# Fitting a minibinder to a Fic family protein

The site on this Fic family protein from Eubacteriales poses a mixed chemical problem. Its largely helical surface offers methionines and other nonpolar side chains, bordered by glutamates, arginines and a lysine. A binder has to cover the greasy part while keeping compatible charges at the edges.

Target sequence: MKRTEEQLDAKQILSVIEKYSLALDLLDAYDHQNMKRPEGGNTIYILSYQECRKVIDSMGYGESSDVFGNEKDDSFKGSIGAIYQTFAGQEVYPSLEEKAANLLYFITKNHSFSDGNKRIAAAIFLYFMDRNQALFLDGEKIISDHTLVALTIMIAESRPEEKEMMISVIMNCLK

Starting minibinder, 65 residues: MSNYAIKIVQRFFDILQRIIEEFGFDPDDEDYKELLEVFIAFLEYLYRNYGLSREEIEEFLERLQ

Predicted structure:
Amino acid sequence: MKRTEEQLDAKQILSVIEKYSLALDLLDAYDHQNMKRPEGGNTIYILSYQECRKVIDSMGYGESSDVFGNEKDDSFKGSIGAIYQTFAGQEVYPSLEEKAANLLYFITKNHSFSDGNKRIAAAIFLYFMDRNQALFLDGEKIISDHTLVALTIMIAESRPEEKEMMISVIMNCLK
Amino acid sequence: MSNYAIKIVQRFFDILQRIIEEFGFDPDDEDYKELLEVFIAFLEYLYRNYGLSREEIEEFLERLQ
């Protein structure tokens, strides 16, 4: 039986964004010392594969799918590492916005998981922004939930040659 | 003018409409307006980089009515 390809999963993605944003906000309120890192310079947080794996595992604990977050290959680790890539001694993605936009893009497009690729991409994006003290500005998220859903779906439906357009639009939404 | 750019606009518009239908937004919702801003950002990119004309943007925006 052929699976319908029309399902965008928008409500599932939104549910993850809402739940995870709430969880991050509660954790930040609980641990005030870790929450609001003052501007101490231009240091961008370096994500590890292990911490991202923990995020995914915590999401999967509540999911009904047996294959949620099961990695098909090594591309997820590659997606995380790619945002810190350098060429000729210079970062390929030097700004927070460039790293975040490419992180969302790489996780969504690389199809690293048997199930949950769009939901995981959104969650890891939110986690990355939060670890950089950049998810909330004056108590409000810097990107609305529905905007993040739309960007994630548009990335998933995009063609490879449209990458620079996707990145440019995502970055514009983070300003 | 680039037929390529118009095809991209149409595809992204269709995706946006499917999202709007799934959520059930009406035109007065702030969330609807935020999604339109995303679409406008795509239009601006295509205008600057792929030769999408003002006339084509205006024609497409009229179709959103």
């Amino acid at each position: 039986m052929k699976r319908t390809e029309e399902q965008l999963d928008a409500k599932q993605i939104l549910s993850v964004i809402e739940k995870y944003s709430l969880a991050l906000d509660l954790l930040d309120a609980y641990d005030h010392q870790n929450m609001k890192r003052p501007e101490g310079g231009n240091t961008i947080y370096i994500l590890s594969y292990q911490e991202c794996r923990k995020v995914i595992d915590s999401m999967g604990y509540g999911e009904s799918s047996d294959v949620f977050g099961n990695e098909k290959d090594d591309s997820f680790k590659g997606s995380i590492g790619a945002i810190y890539q350098t060429f000729a001694g210079q970062e390929v993605y030097p700004s927070l916005e460039e790293k975040a936009a490419n992180l969302l893009y790489f996780i969504t497009k690389n199809h690293s998981f048997s199930d949950g690729n769009k939901r995981i991409a959104a969650a890891i994006f939110l986690y990355f922004m939060d670890r950089n003290q950049a998810l909330f500005l004056d108590g409000e998220k810097i990107i609305s939930d529905h905007t993040l859903v739309a960007l994630t779906i548009m990335i998933a439906e995009s063609r490879p040659e449209e990458k620079e357009m996707m990145i440019s639009v995502i970055m514009n939404c983070l300003k | 003018m680039s037929n390529y750019a118009i095809k991209i606009v149409q595809r992204f518009f269709d995706i946006l409409q499917r999202i709007i239908e799934e959520f059930g937004f009406d035109p007065d919702d702030e969330d609807y307006k935020e999604l339109l801003e995303v679409f406008i950002a795509f239009l601006e990119y295509l205008y600057r980089n792929y030769g999408l004309s003002r006339e084509e943007i205006e024609e497409f925006l009229e179709r959103l009515q």

The starting binder meets the site with two helices and the loop between them. Each candidate makes one or more replacements in the incumbent, the best design so far, and is compared with it. All complexes here are models, and all outcomes are computed from them, not measured.

## I19M and E34S

Together, I19M and E34S reduce predicted binding, so the starting design stays. Met19 keeps target Ala150 but trades Ile153 for Met154. Ser34 hydrogen-bonds to target Thr147, whereas Glu34 bonded to Ser144. The binder also shifts, and its Ile8 loses target Met165. The new contacts may not repay that rearrangement, though neither replacement can be singled out.

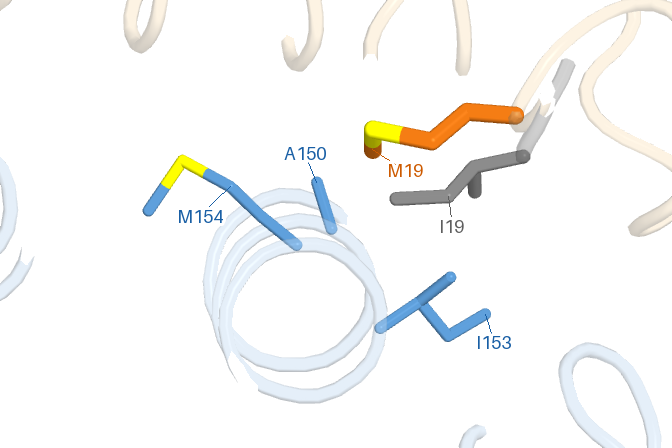
I19M near target Ala150, Ile153 and Met154, with the old binder laid onto the new pose; close-ups show old side chains in gray, new ones in orange and target residues in blue. These views use one predicted model apiece and draw its polar contacts as dashes; the description keeps to bonds found in a majority of the models.

## F12D

The modelled interaction gets stronger with F12D, which becomes the incumbent. Phe12 lay against target Met165 and Met166, while the smaller Asp12 touches Met154. Binder Arg11 now rests on target Glu157 and Ser158 and no longer sits close to the like charge of Arg159. Giving up an aromatic ring beside methionines looks costly, but it may let neighbouring side chains settle more favorably.

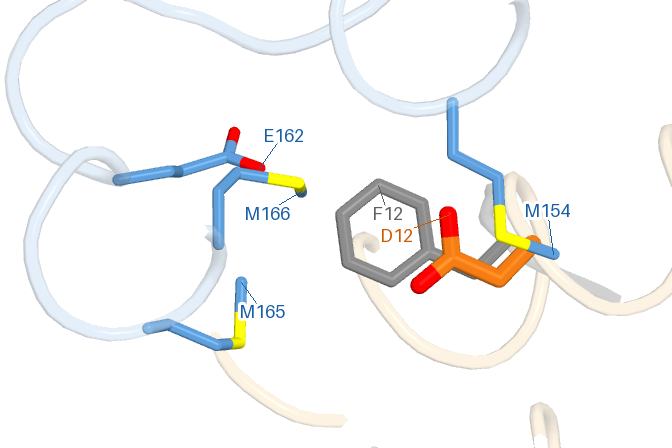
F12D beside target Met154, Glu162, Met165 and Met166.

## L16P

L16P sharply reduces predicted binding and is dropped. Leu16 rested on target Met154; Pro16 has no lasting contact, and the binder adopts a different pose. Proline lacks the backbone hydrogen that a helix needs for bonding, so it probably distorts the first helix as well as removing a nonpolar contact.

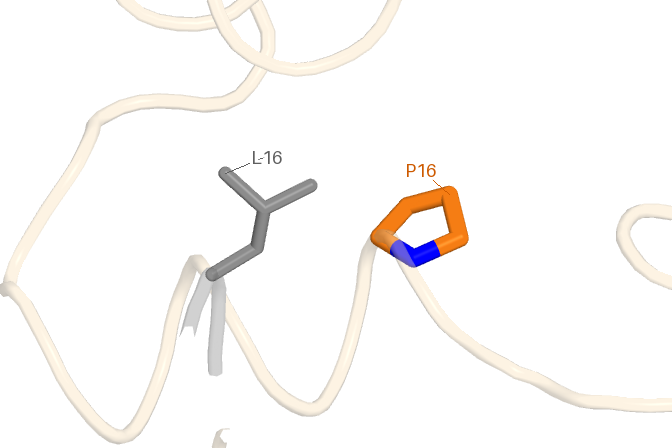
L16P, with the old binder laid onto the new pose and no target residue near enough to draw.

## V38I and E44R

Predicted binding improves with V38I and E44R, and both are carried forward. Ile38 meets target Thr147 and Met154 as Val38 did, and its extra carbon may fill the space better. Binder position 44 makes no persistent contact as either glutamate or arginine. Elsewhere, binder Tyr4 gains packing and a hydrogen bond with target Glu162. The credit cannot be divided between the replacements.

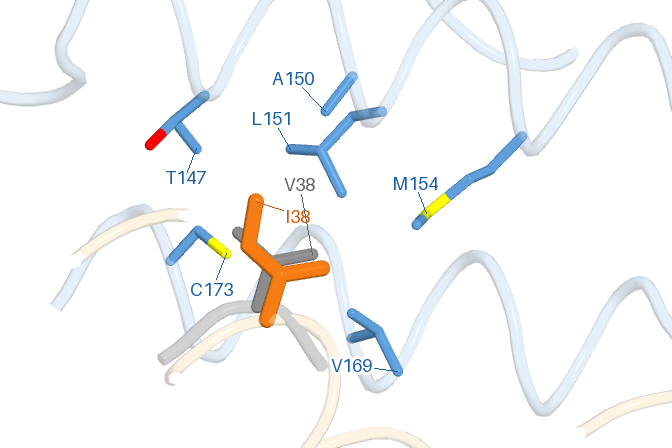
V38I among target Thr147, Ala150, Leu151, Met154, Val169 and Cys173.

## E22A and E34D

Combining E22A with E34D makes the modelled interaction much weaker, and the incumbent stands. Ala22 loses the contact Glu22 made with target Lys11, and the binder shifts. Asp34 preserves the hydrogen bond to target Ser144. Removing an acid beside a lysine is the likelier cause, although it is not tested alone.

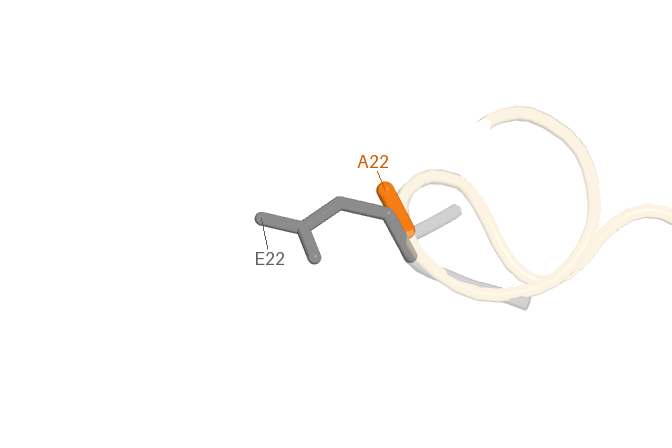
E22A, with the old binder laid onto the new pose and no target residue within drawing range.

## D12Y

With D12Y, predicted binding falls, so Asp12 stays. The aspartate only grazed target Met154, whereas Tyr12 covers Met154, Met165 and Met166 and hydrogen-bonds to Glu162. However, binder Tyr4 loses target Arg159 and Glu162, and binder Arg11 is again close to Arg159. The ring seems to gain its contacts at its neighbours' expense.

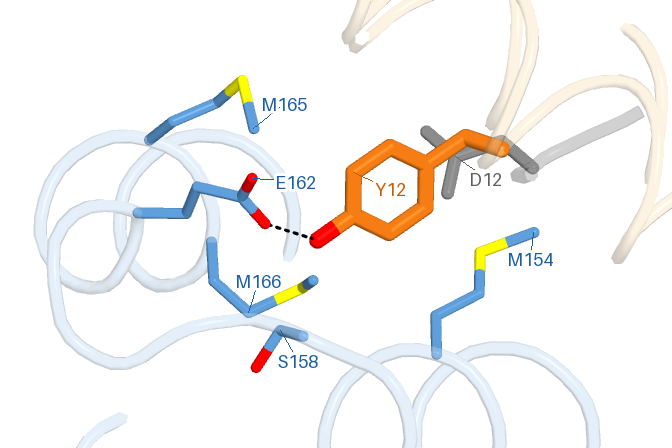
D12Y with target Met154, Ser158, Glu162, Met165 and Met166.

## R18K and F23L

The pair R18K and F23L greatly weakens the modelled interaction and is set aside. Lys18 touches target Leu8, where Arg18 had no stable partner in this incumbent. Leu23 retains target Ala10, Lys11 and Leu14 but loses His146. A leucine may be too small to span the patch that the phenyl ring covered, though Lys18 could also contribute.

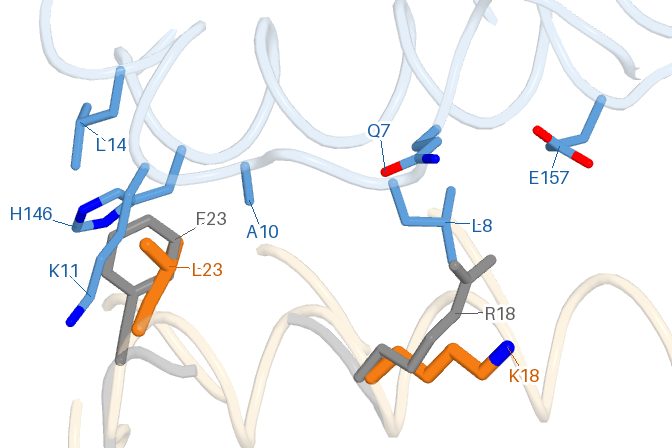
F23L and R18K near target Leu8, Ala10, Lys11, Leu14 and His146.

## I38A

Predicted binding drops steeply with I38A, and Ile38 is kept. The isoleucine packed against target Thr147 and Met154, while alanine only brushes Thr147, Val169 and Cys173. Binder Leu16 also loses target Met154. This single replacement suggests that position 38 needs enough nonpolar bulk to fill its place in the interface.

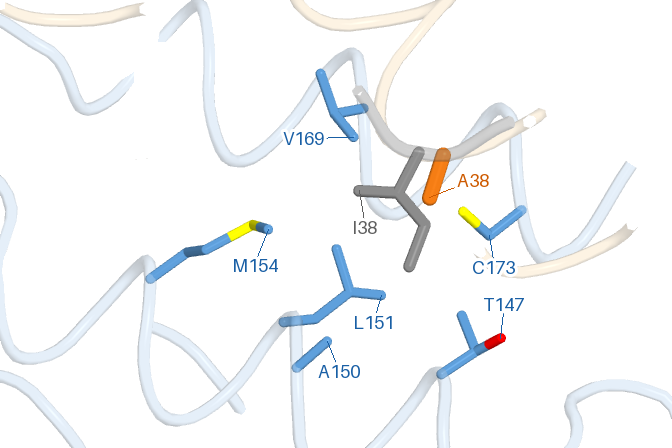
I38A surrounded by target Thr147, Leu151, Met154, Val169 and Cys173.

## E34L

E34L leaves predicted binding essentially unchanged and is not adopted. Leucine cannot make the hydrogen bond from Glu34 to target Ser144, and it only skims Ser144 and Thr147. That bond apparently adds little, perhaps because water can satisfy the same polar groups.

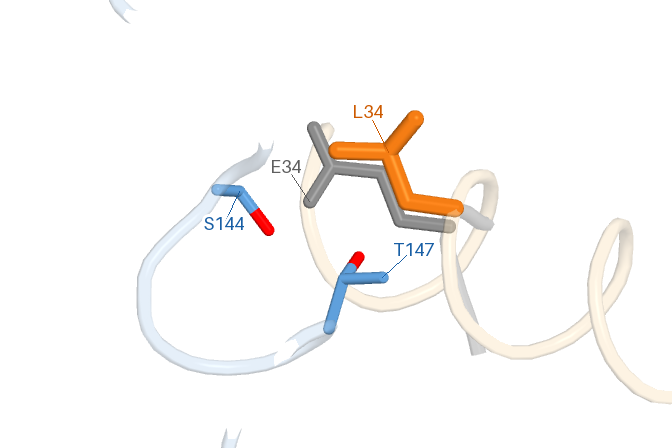
E34L next to target Ser144 and Thr147.

## Y4E, F23L and Y50E

A candidate carrying Y4E, F23L and Y50E has a weaker modelled interaction, so the incumbent holds. Glu4 loses the packing and hydrogen bonds that Tyr4 made with target Arg159 and Glu162. Leu23 keeps target Leu14 and His146 but gives up Ala10 and Lys11. Glu50 loses the faint contact of Tyr50 with target Glu161 and Glu162. Both new acids replace residues near target glutamate and may be repelled, but the effects cannot be separated.

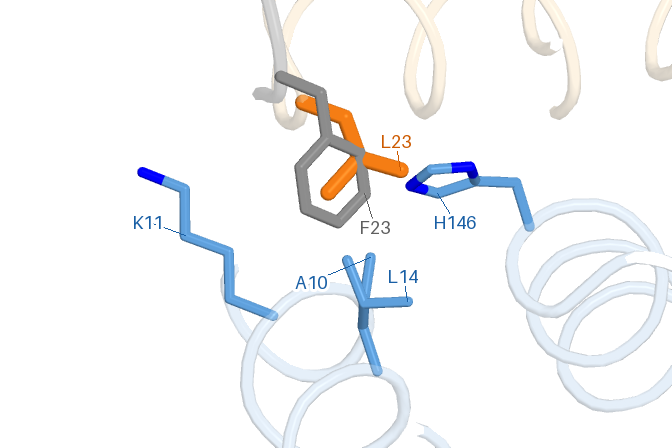
F23L facing target Ala10, Lys11, Leu14 and His146.

## E22Q and Y45H

E22Q with Y45H reduces predicted binding by a wide margin, and neither is kept. Neutral Gln22 loses target Lys11. His45 retains the tyrosine's contacts with target Met165 and Ser168 and adds a hydrogen bond to Ser168, while binder Tyr4 loses Arg159 and Glu162. The missing charge at position 22 is again a suspect, as is the smaller ring at 45.

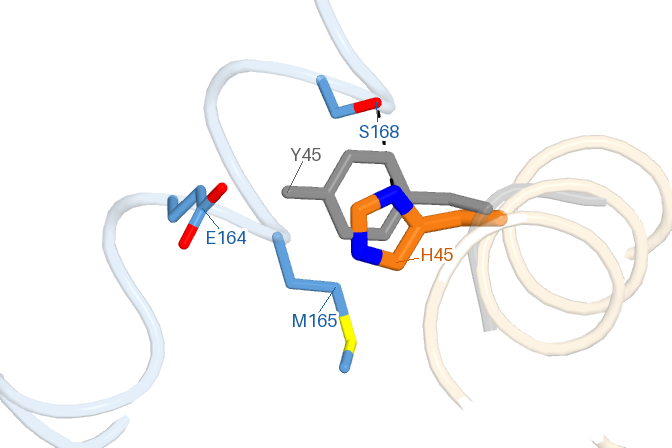
Y45H near target Glu164, Met165 and Ser168, with the old binder laid onto the new pose.

## F25I, E34D and A41L

F25I, E34D and A41L together strengthen the modelled interaction, giving a new incumbent. Ile25, in the binder's loop, keeps target His146, and Asp34 keeps the hydrogen bond to Ser144. Leu41 extends beyond the alanine's contact with target Val169 to reach Asn172. Binder Ile19 and Leu35 also pick up target Val149 and His146, respectively. Fuller packing is a plausible explanation, but the gain belongs to the set.

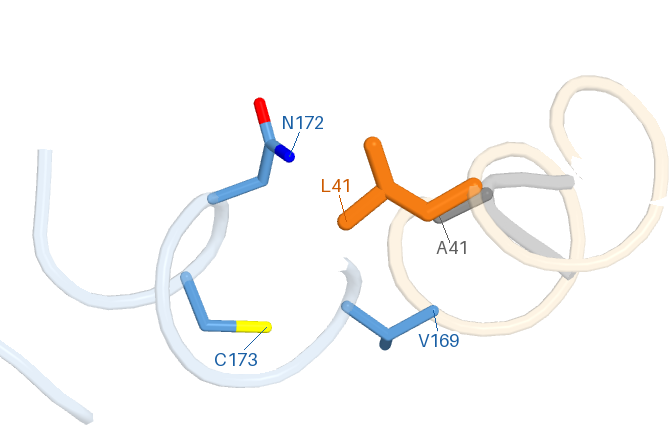
A41L beside target Val169, Asn172 and Cys173.

## D12Y and I15L

Predicted binding is reduced by D12Y with I15L, and both are discarded. Leu15 touches target Ile153, Met154 and Glu157 just as Ile15 did. Tyr12 spreads from target Met154 across Ser158, Glu162, Met165 and Met166, but binder Tyr4 loses Arg159 and its hydrogen bond to Glu162. The resemblance to D12Y alone points toward the tyrosine.

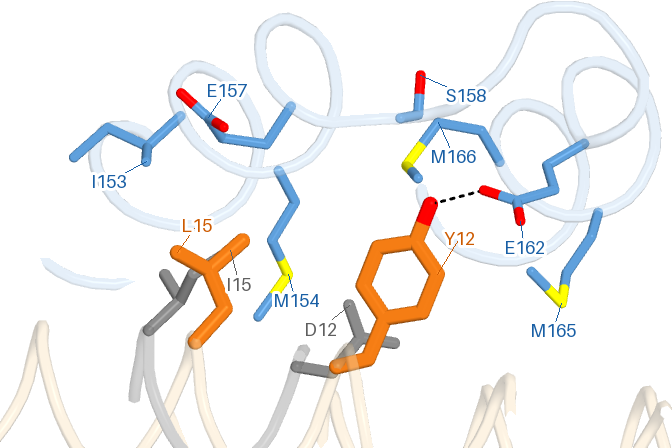
D12Y and I15L with target Ile153, Met154, Glu157, Glu162, Met165 and Met166.

## R11Y, E22H and F23E

With R11Y, E22H and F23E, predicted binding is far weaker, and the incumbent remains. No reliable pose emerges, so the new contacts cannot be described. The replacements remove the salt bridges from binder Arg11 to target Glu162 and from binder Glu22 to target Lys11. They also put a charge where Phe23 covered a partly nonpolar patch. Any of these could matter.

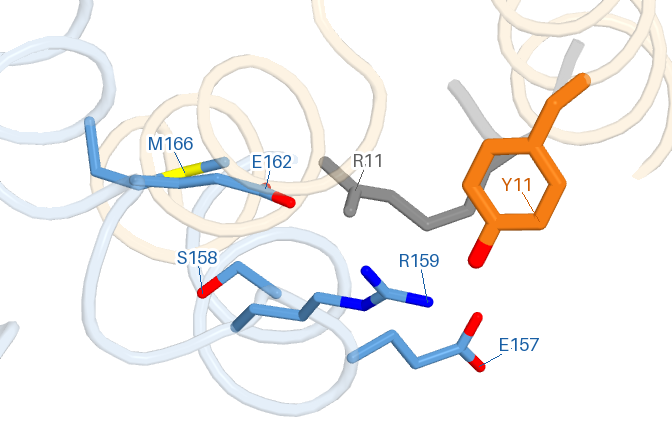
R11Y near target Glu157, Ser158, Arg159 and Glu162, with the variant laid onto the earlier design's pose.

## E22A and F23L

The modelled interaction becomes much weaker with E22A and F23L, so neither goes forward. Ala22 loses the salt bridge to target Lys11, and Leu23 keeps only His146, releasing Ala10, Lys11 and Leu14. The binder shifts, and its Arg11 and Asp12 lose packing too. These adjacent positions may jointly anchor the end of the first helix.

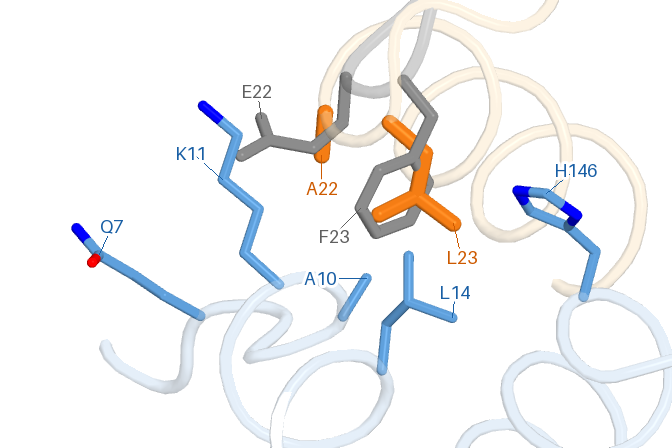
F23L and E22A near target Gln7, Ala10, Lys11, Leu14 and His146.

## D12Y and E22A

Pairing D12Y with E22A lowers predicted binding and leaves the incumbent in place. Tyr12 again reaches beyond target Met154 to Met165, Met166 and Glu162, while binder Tyr4 loses its hydrogen bond to Glu162. Ala22 touches target Gln7 in place of Lys11. The decline is milder than in the other Ala22 candidates, so losing that acid does not always bring a large penalty.

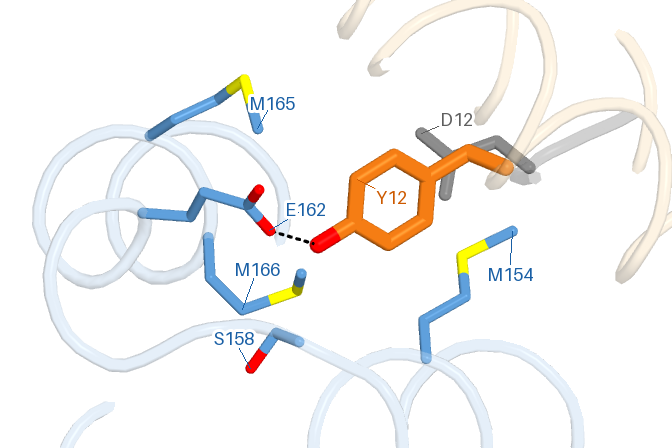
D12Y against target Met154, Ser158, Glu162, Met165 and Met166.

## D12Y in the Ile25, Asp34 and Leu41 background

On its own, D12Y weakens the modelled interaction here too, and Asp12 is retained. Tyr12 adds target Met165, Met166 and a hydrogen bond with Glu162 to the aspartate's Met154 contact. Binder Tyr4 loses its bond to that glutamate, Ile8 loses its packing there, and Arg11 approaches target Arg159. Competition for Glu162 and charge repulsion may outweigh the added coverage.

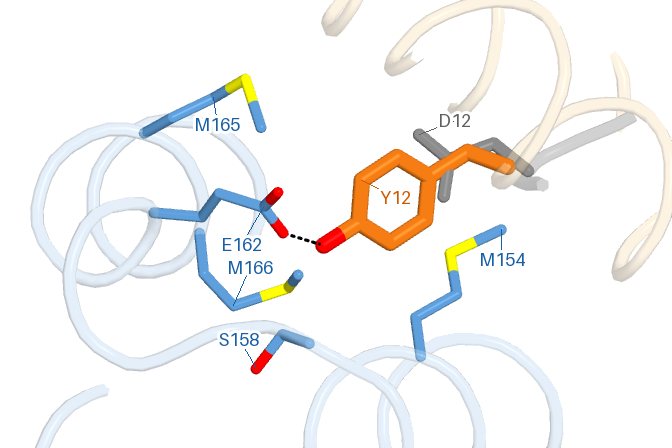
D12Y amid target Met154, Ser158, Glu162, Met165 and Met166.

## What this target wants from a binder

The best design carries F12D, F25I, E34D, V38I, A41L and E44R. Its modelled interface is confident, and its predicted binding is far better than that of the starting design.

Final sequence: MSNYAIKIVQRDFDILQRIIEEFGIDPDDEDYKDLLEIFILFLRYLYRNYGLSREEIEEFLERLQ

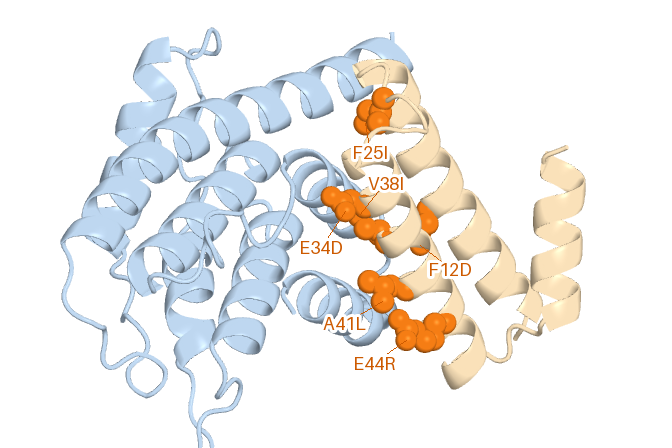
The whole final complex, with the target in pale blue, the binder in pale orange and side chains that differ from the start as orange spheres.

The predictions favor a well-filled nonpolar centre. Binder Ile15, Leu16, Ile38 and Phe42 gather around target Met154, while Leu41, Phe42, Tyr45 and Leu46 cover the stretch from target Met165 to Asn172. Position 38 has the most direct evidence for needing bulk.

At one edge, the models favor an acid at binder position 22 facing target Lys11, and phenylalanine at 23 spanning Ala10, Lys11, Leu14 and His146, although neither was changed alone. At the other, binder Tyr4 and Arg11 engage target Glu162, and the small Asp12 is preferred to either aromatic residue tried. Position 34 appears tolerant.

The predictions argue against proline at binder position 16, alanine at 38 and a large ring at 12. A side chain that touches more of the target can still reduce predicted binding, so each replacement should also be judged by what happens to its neighbours.